# Fitting an antibody to the charged surface of CutA

Charged side chains are well solvated, so an antibody that covers them must offer something in place of the water it displaces. This site on the divalent-cation tolerance protein CutA posed that problem, with helices and loops that mixed many acidic residues with arginines and small nonpolar patches. All structures and outcomes here were computed, and none was confirmed by experiment.

Target sequence: MPIESRRSTAWWRRRQSPVPERSVRIVFVSGPDAETLQSMGRVLVEEGLAACVNVFPGITSVYRWEGETRVEPECMAMIKTTEGCVQAVRLRVADLHPYDVPEFVAVKVAEGSPAYLRWVRESVTDGSGDGEA

Starting antibody Fv: VH: DVQLQESGPSLVKPSQTLSLTCSVTGDSITNKGWSWIRKFPGNRLEYMGYVTFSDYKRYNPSLKSRISITRDTSKNQYYLDLNSVTTEDTATYYCANSKGRYWGQGTLVTVSA VL: DIVLTQSPATLSVTPGNSVSLSCRASQSVLKLLHWYQQKSHESPRLLIKFTSYLASGIPSRFSGSGSGTDFTLSINSVETEDFGMYFCQQADKSPYTFGGGTKLEIK

Computed backbone of the complex, before any changes:
Amino acid sequence: MPIESRRSTAWWRRRQSPVPERSVRIVFVSGPDAETLQSMGRVLVEEGLAACVNVFPGITSVYRWEGETRVEPECMAMIKTTEGCVQAVRLRVADLHPYDVPEFVAVKVAEGSPAYLRWVRESVTDGSGDGEA
Amino acid sequence: DVQLQESGPSLVKPSQTLSLTCSVTGDSITNKGWSWIRKFPGNRLEYMGYVTFSDYKRYNPSLKSRISITRDTSKNQYYLDLNSVTTEDTATYYCANSKGRYWGQGTLVTVSA
Amino acid sequence: DIVLTQSPATLSVTPGNSVSLSCRASQSVLKLLHWYQQKSHESPRLLIKFTSYLASGIPSRFSGSGSGTDFTLSINSVETEDFGMYFCQQADKSPYTFGGGTKLEIK
Repeated sequence: MPIESRRSTAWWRRRQSPVPERSVRIVFVSGPDAETLQSMGRVLVEEGLAACVNVFPGITSVYRWEGETRVEPECMAMIKTTEGCVQAVRLRVADLHPYDVPEFVAVKVAEGSPAYLRWVRESVTDGSGDGEA
Repeated sequence: DVQLQESGPSLVKPSQTLSLTCSVTGDSITNKGWSWIRKFPGNRLEYMGYVTFSDYKRYNPSLKSRISITRDTSKNQYYLDLNSVTTEDTATYYCANSKGRYWGQGTLVTVSA
Repeated sequence: DIVLTQSPATLSVTPGNSVSLSCRASQSVLKLLHWYQQKSHESPRLLIKFTSYLASGIPSRFSGSGSGTDFTLSINSVETEDFGMYFCQQADKSPYTFGGGTKLEIK
């Protein structure tokens, strides 16, 4: 007998393809020094909130503040996680970060190697603390 | 304007469970992390553990088999349970937010027969 | 566990003079080292977070420095309200740990 999928199983298989909550996200968080971002990244990875955190030890932030153009040395963390974990990452970063309102920007990953993206999804726990209504 | 207050028994018998409540006012406990710390006679502080917004818990390994930190977001409270206490658990117990900015006044708990 | 060794155990100072308190970690805690003050019958009060960031409401006469294993809390021109216990705390590796404290007292 053919092992071909039926239409009812086809909708089931589409639901098992990348679910939006498991779509990979890259989050950028700036900070004052690489050591602080390194320690934050370790916590996020250990707690299953991120697959990987890359720390860029030197960036230059250029922005307008209070009518002046500012140029400040900073560092950047690039956090690889899933859509379902982004809120958890944001709240945990707020607890760990020295700034009261740290920069936190998430972007969708348009494409990447399937093996790498799968590894990211498998490395996070997705919604482990959202058991409360 | 955030305030924390510990409540619970001041005397607990050995082998029983020490149970404390931290009541939080002026802020919601839902999206933040919360800790328990104790101070022994002789001014030694011990970080007991914390609970995050997502119910992730991290306990001091020296207490891991005996400690539980839980929360009730509907009451804006979080809790410490320490099982099988001994006289060595006599200390002043503090609740605090995980960033350490806000602390309760502390409650002395004596473990004695 | 990371051991934090504070020195001296007691520091006597005349108000108006400046002091430095030491905290040494048994292994690197990067910059994740916080300082607390505790006066008699009070709860700990956060002074310095992340080695050098002044906590909200803390006077600018307090400052912190260091990295890795060696950290310093400095108080310029000590005031009478500054006497009490000072603790360092690391928040890099679990379990978080406190130092044994330095008592700052009037000379």

Numbering runs sequentially along each chain. Antibody residues are labelled heavy-chain or light-chain, and all others belong to the target. Each mutant was compared with its parent, the best design up to that point.

At the start, the heavy chain met Glu47 and the helix from Ala88 to Asp95. The light chain covered Pro32 to Arg42 and the loop from His97 to Asp100.

## 1. Light-chain K31R + Y53F

Light-chain K31R + Y53F was predicted to improve binding, and this mutant became the parent. In CDR-L1, the lysine had rested against Glu35, whereas arginine formed a salt bridge with Asp33. In CDR-L2, the ring lost its hydroxyl and extended its contact from Pro32 to Pro98 and Tyr99. Either charge pairing or nonpolar packing could have outweighed the loss of heavy-chain Tyr50's hydrogen bond to Glu47.

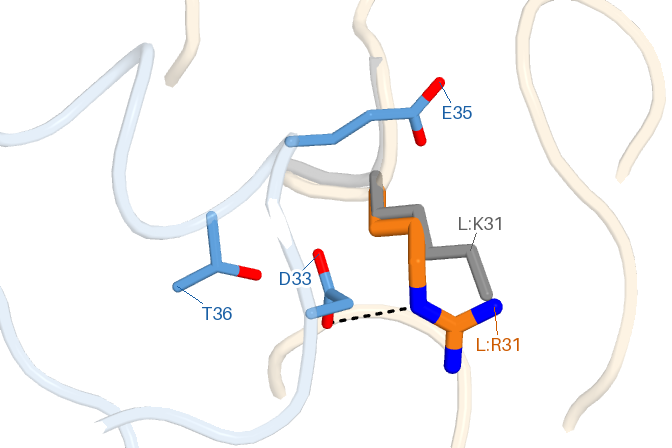
Light-chain K31R is shown with the old side chain in gray, the new one in orange, and target Asp33, Glu35 and Thr36 in blue. Only one of the repeated predictions is pictured each time, with dashes for its possible hydrogen bonds; only those that persist from model to model count as bonds in the text.

## 2. Heavy-chain Y50F + light-chain F50L

Heavy-chain Y50F + light-chain F50L was far inferior by the score and was dropped. In the parent, heavy-chain Tyr50 of CDR-H2 hydrogen-bonded to Arg92, while light-chain Phe50 of CDR-L2 lay against Thr36, His97 and Pro98. The mutant could not be placed reliably on the target, so its contacts could not show whether the missing hydroxyl or the missing ring mattered more.

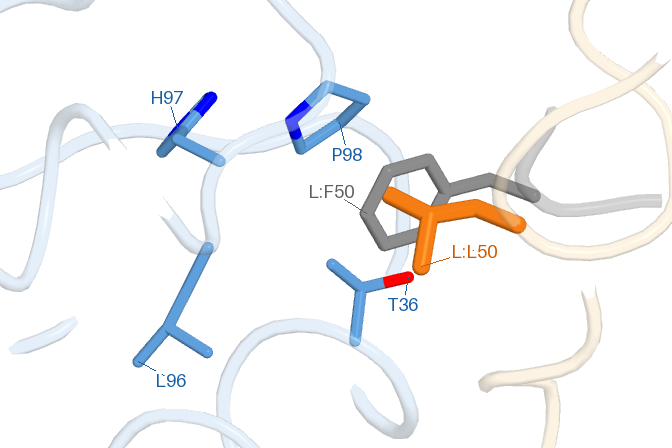
Light-chain F50L is shown with target Thr36, Leu96, His97 and Pro98.

## 3. Heavy-chain S54T

Heavy-chain S54T was superior by the score and was kept. This CDR-H2 position retained its hydrogen bond to the Gly127 backbone and now also packed against that residue, plausibly through threonine's extra methyl group. Heavy-chain Lys57 gained a backbone hydrogen bond with Gly129, also in the target's C-terminal tail, while heavy-chain Tyr50 lost its bond to Arg92.

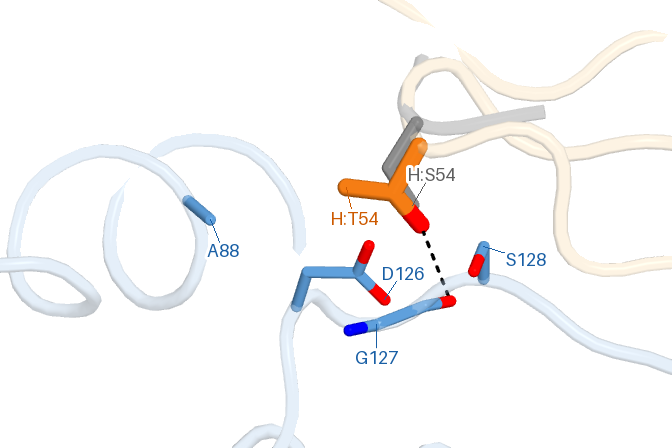
Heavy-chain S54T appears beside target Ala88, Asp126, Gly127 and Ser128.

## 4. Light-chain L30F + L32V

Light-chain L30F + L32V was predicted to impair binding, so the parent stayed. Within CDR-L1, phenylalanine kept leucine's contact with Glu35 and added Gln38, but valine only grazed Ser39, where the longer leucine had packed. Lost reach or an awkward ring could each have contributed.

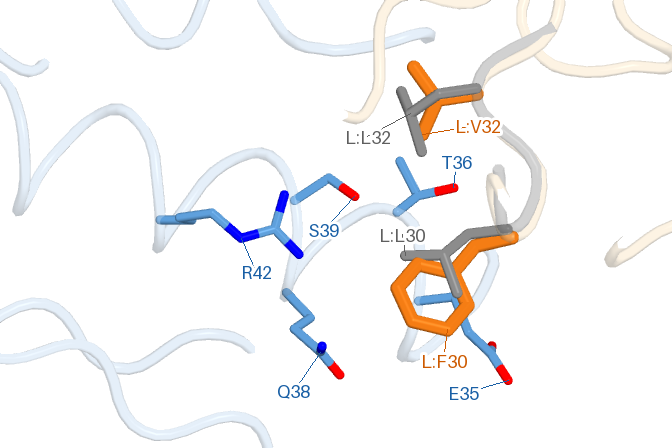
Light-chain L30F + L32V is drawn with target Glu35, Thr36, Gln38, Ser39 and Arg42.

## 5. Heavy-chain Y56K + light-chain S94T

A large loss of binding was predicted for heavy-chain Y56K + light-chain S94T, and both changes were discarded. The CDR-H2 tyrosine had spread across Glu47 and Gly129 to Gly131, whereas lysine offered only a hydrogen bond to the Gly131 backbone. The CDR-L3 change removed a marginal contact with Glu132.

Heavy-chain Thr54 also let go of Gly127, and a new salt bridge from heavy-chain Arg58 to Glu47 did not compensate. This acidic patch may have suited a broad ring better than a positive charge, although the changes were not separated.

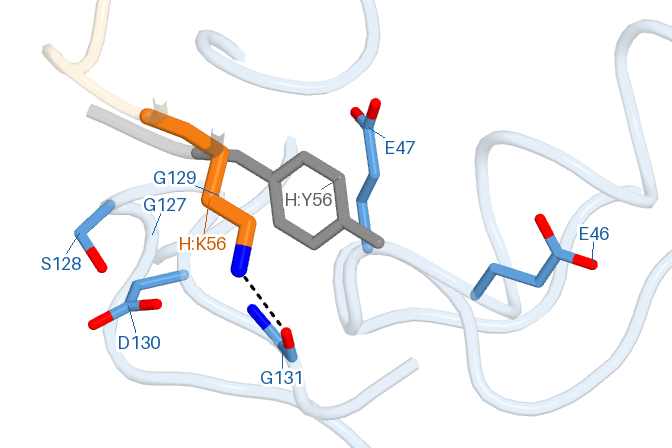
Heavy-chain Y56K is shown with target Glu46, Glu47 and Gly127 through Gly131.

## 6. Heavy-chain N31D + light-chain L30F

Heavy-chain N31D + light-chain L30F left predicted binding about the same and was not adopted. In CDR-H1, aspartate settled against Leu91, which asparagine had only brushed. The light-chain phenylalanine met Glu35 as leucine had, and heavy-chain Lys99 lost a hydrogen bond to the His97 backbone. The changes may each have been neutral, or their effects may have cancelled.

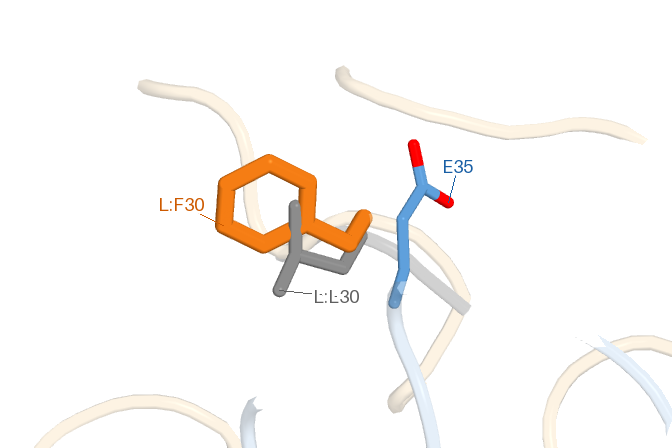
Light-chain L30F appears with target Glu35.

## 7. Heavy-chain Y59G + S98H

By the score, heavy-chain Y59G + S98H was roughly level with the parent, which was retained. Histidine in CDR-H3 made fuller contact with Asp95 than serine had. In CDR-H2, a tyrosine with no steady partner gave way to a glycine that skimmed Ala133. Heavy-chain Thr52 and Asp55 gained contacts too, but the added contact brought no clear benefit.

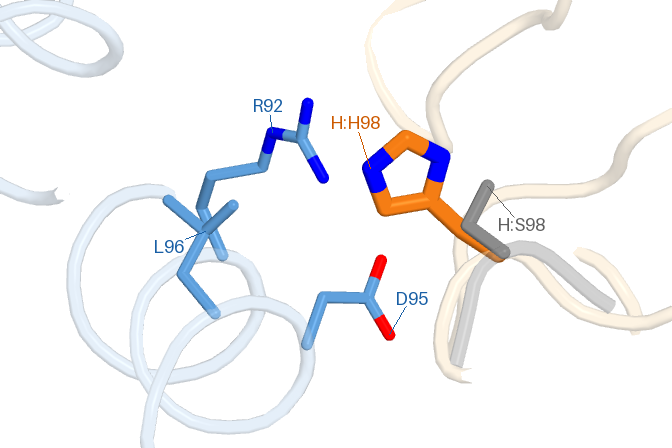
Heavy-chain S98H is drawn with target Arg92, Asp95 and Leu96.

## 8. Heavy-chain N31D + R58K

Predicted binding improved with heavy-chain N31D + R58K, and both changes were carried forward. Aspartate again made closer contact with Leu91, lysine in CDR-H2 preserved arginine's salt bridge with Glu46, and heavy-chain Lys99 again lost its bond to His97. These contacts did not explain the gain, and neither change was tested alone.

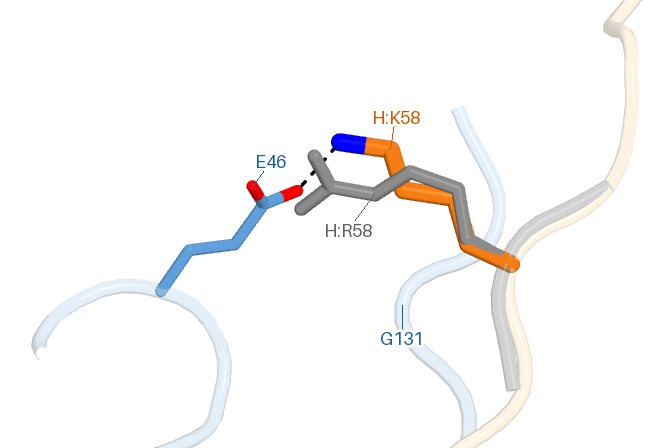
Heavy-chain R58K is shown with target Glu46 and Gly131, with the old antibody laid onto the new pose.

## 9. Heavy-chain W34F

Heavy-chain W34F made no appreciable difference to the score and was left behind. Neither ring at this CDR-H1 position touched the target consistently, so the effects were presumably indirect. Light-chain Phe50 gained contact with Leu96, while heavy-chain Gly33 and Lys99 lost hydrogen bonds to Asp95 and Ala94, respectively.

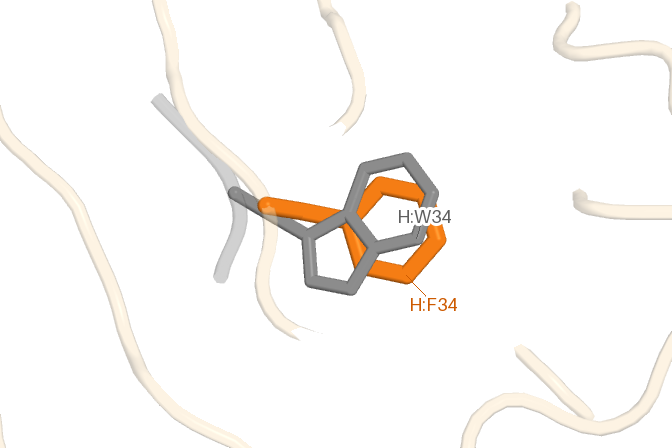
Heavy-chain W34F is shown with no target residue near enough to be drawn.

## 10. Heavy-chain Y50T + F53S

The mutant carrying heavy-chain Y50T + F53S was superior by the score and became the parent. Both CDR-H2 side chains shrank. Threonine gave up tyrosine's hydrogen bond to Glu47 and found no steady partner. Where phenylalanine had lain across Ala88, Leu91 and Arg92, serine hydrogen-bonded to the Leu91 backbone and engaged Asp95 through both its hydroxyl and its backbone.

The pose shifted, bringing heavy-chain Thr52 against Arg92 and moving heavy-chain Thr54 from Gly127 onto Ala88 and Leu91. Together, the smaller residues probably let the loop sit more snugly on this helix.

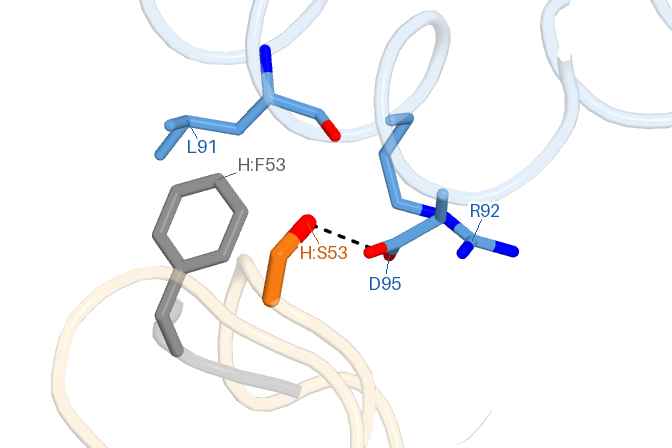
Heavy-chain F53S appears with target Leu91, Arg92 and Asp95, with the old antibody overlaid on the new pose.

## 11. Heavy-chain Y59K + light-chain F50L

Heavy-chain Y59K + light-chain F50L was predicted to impair binding severely and was rejected. Lysine exchanged tyrosine's contact with Glu132 for a salt bridge to Asp130 and a backbone hydrogen bond with Ala133. Leucine kept Pro98 but lost Thr36 and His97, and light-chain Arg31 parted from Asp33.

Both mutants containing light-chain F50L thus fared very poorly. That suggested a need for the flat ring against histidine and proline, though another change accompanied it each time.

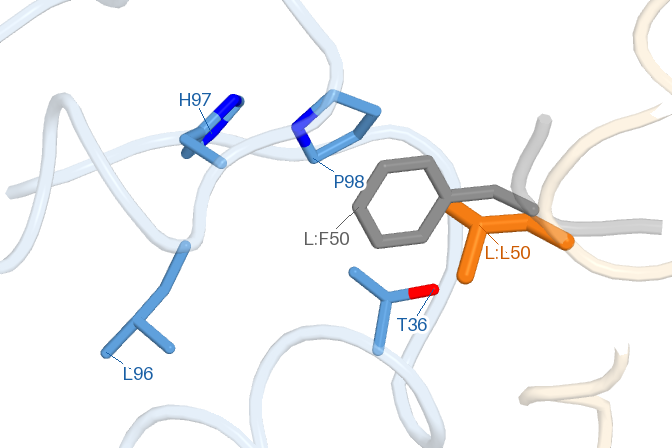
Light-chain F50L is drawn beside target Thr36, Leu96, His97 and Pro98.

## 12. Heavy-chain T50Y + Y56F

Heavy-chain T50Y + Y56F was inferior by the score, and the parent stood. The restored tyrosine replaced an unengaged threonine but scarcely reached Glu47 and Arg92. Phenylalanine kept its predecessor's contacts except Ala133. Heavy-chain Ser53 lost its hydrogen bonds to Leu91 and Asp95, while heavy-chain Gly33 regained its bond to Asp95. The returning bulk may have unseated the loop, although the missing hydroxyl could also have mattered.

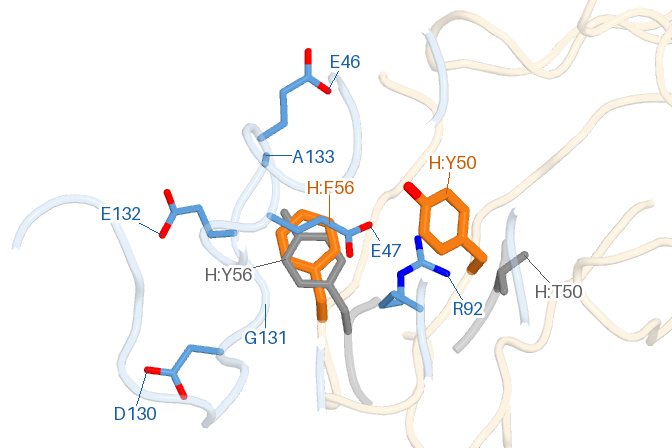
Heavy-chain T50Y + Y56F is shown with target Glu46, Glu47, Arg92 and Asp130 through Ala133.

## 13. Light-chain L30F

On its own, light-chain L30F was predicted to impair binding and was not kept. Leucine had nestled among Glu35, Gln38 and Ser39, whereas phenylalanine touched only Glu35. Light-chain Ser67, in the framework, also lost its hydrogen bond to Glu35. The branched side chain apparently fitted this helix better in this parent, though the level result of mutant 6 suggested that the cost depended on context.

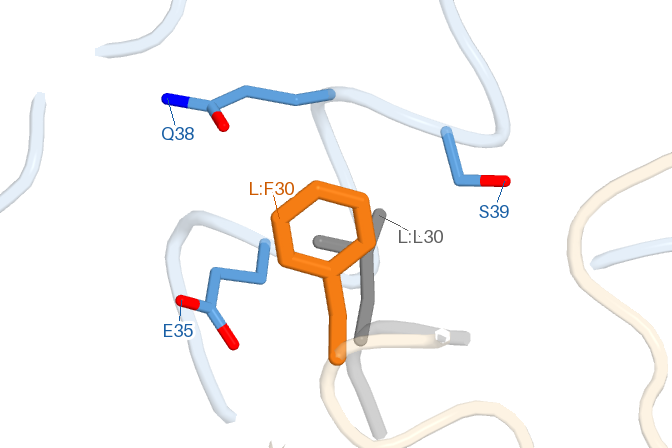
Light-chain L30F appears beside target Glu35, Gln38 and Ser39.

## 14. Light-chain D92L

Light-chain D92L gave a far inferior design by the score and was discarded. The CDR-L3 aspartate had hydrogen-bonded to Ser39 and held Arg42 through a salt bridge and a backbone hydrogen bond. Leucine made only a backbone hydrogen bond to target Arg92, in a shifted pose that also cost heavy-chain Ser53 hydrogen bonds. The carboxylate probably helped to orient the whole antibody.

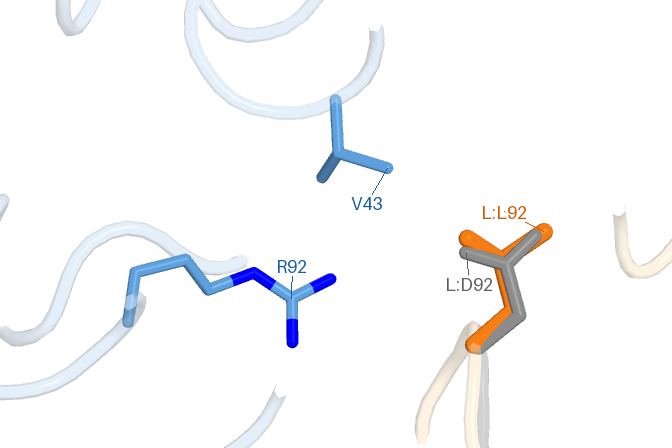
Light-chain D92L is shown with target Val43 and Arg92, with the old antibody superimposed on the new pose.

## The resulting antibody

Mutant 10 was the best overall, far superior to the start by the score and with a confidently predicted interface. It carried heavy-chain N31D + Y50T + F53S + S54T + R58K and light-chain K31R + Y53F.

Final sequence: VH: DVQLQESGPSLVKPSQTLSLTCSVTGDSITDKGWSWIRKFPGNRLEYMGTVTSTDYKKYNPSLKSRISITRDTSKNQYYLDLNSVTTEDTATYYCANSKGRYWGQGTLVTVSA VL: DIVLTQSPATLSVTPGNSVSLSCRASQSVLRLLHWYQQKSHESPRLLIKFTSFLASGIPSRFSGSGSGTDFTLSINSVETEDFGMYFCQQADKSPYTFGGGTKLEIK

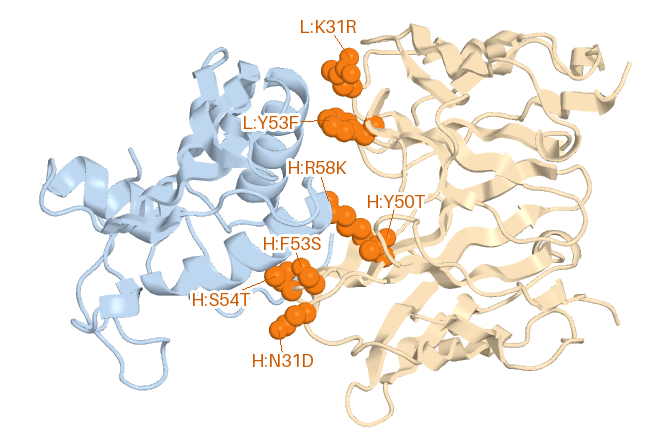
The final complex is shown with the target in pale blue, the antibody in pale orange, and side chains that differ from the start as orange spheres.

## What CutA wanted from a binder

On the light chain, the predictions favored Asp92 facing target Ser39 and Arg42, and Leu30 along the same helix, each supported by a single change. Paired changes pointed to light-chain Phe50 and Phe53 around target Pro98, and to light-chain Arg31 opposite target Asp33.

On the heavy chain, they favored small hydroxyl-bearing residues in CDR-H2: Thr54 for packing, and Ser53, together with a compact Thr50, for hydrogen bonds to target Leu91 and Asp95. Heavy-chain Tyr56 appeared to supply a broad surface for Glu47 and the tail.

The predictions argued against a nonpolar replacement for light-chain Asp92 or a ring at light-chain position 30. Less certainly, they disfavored removing the rings of light-chain Phe50 and heavy-chain Tyr56, shortening light-chain Leu32, or restoring bulk at heavy-chain position 50. Even on this acidic surface, added lysines did not rescue mutants that gave up aromatic packing.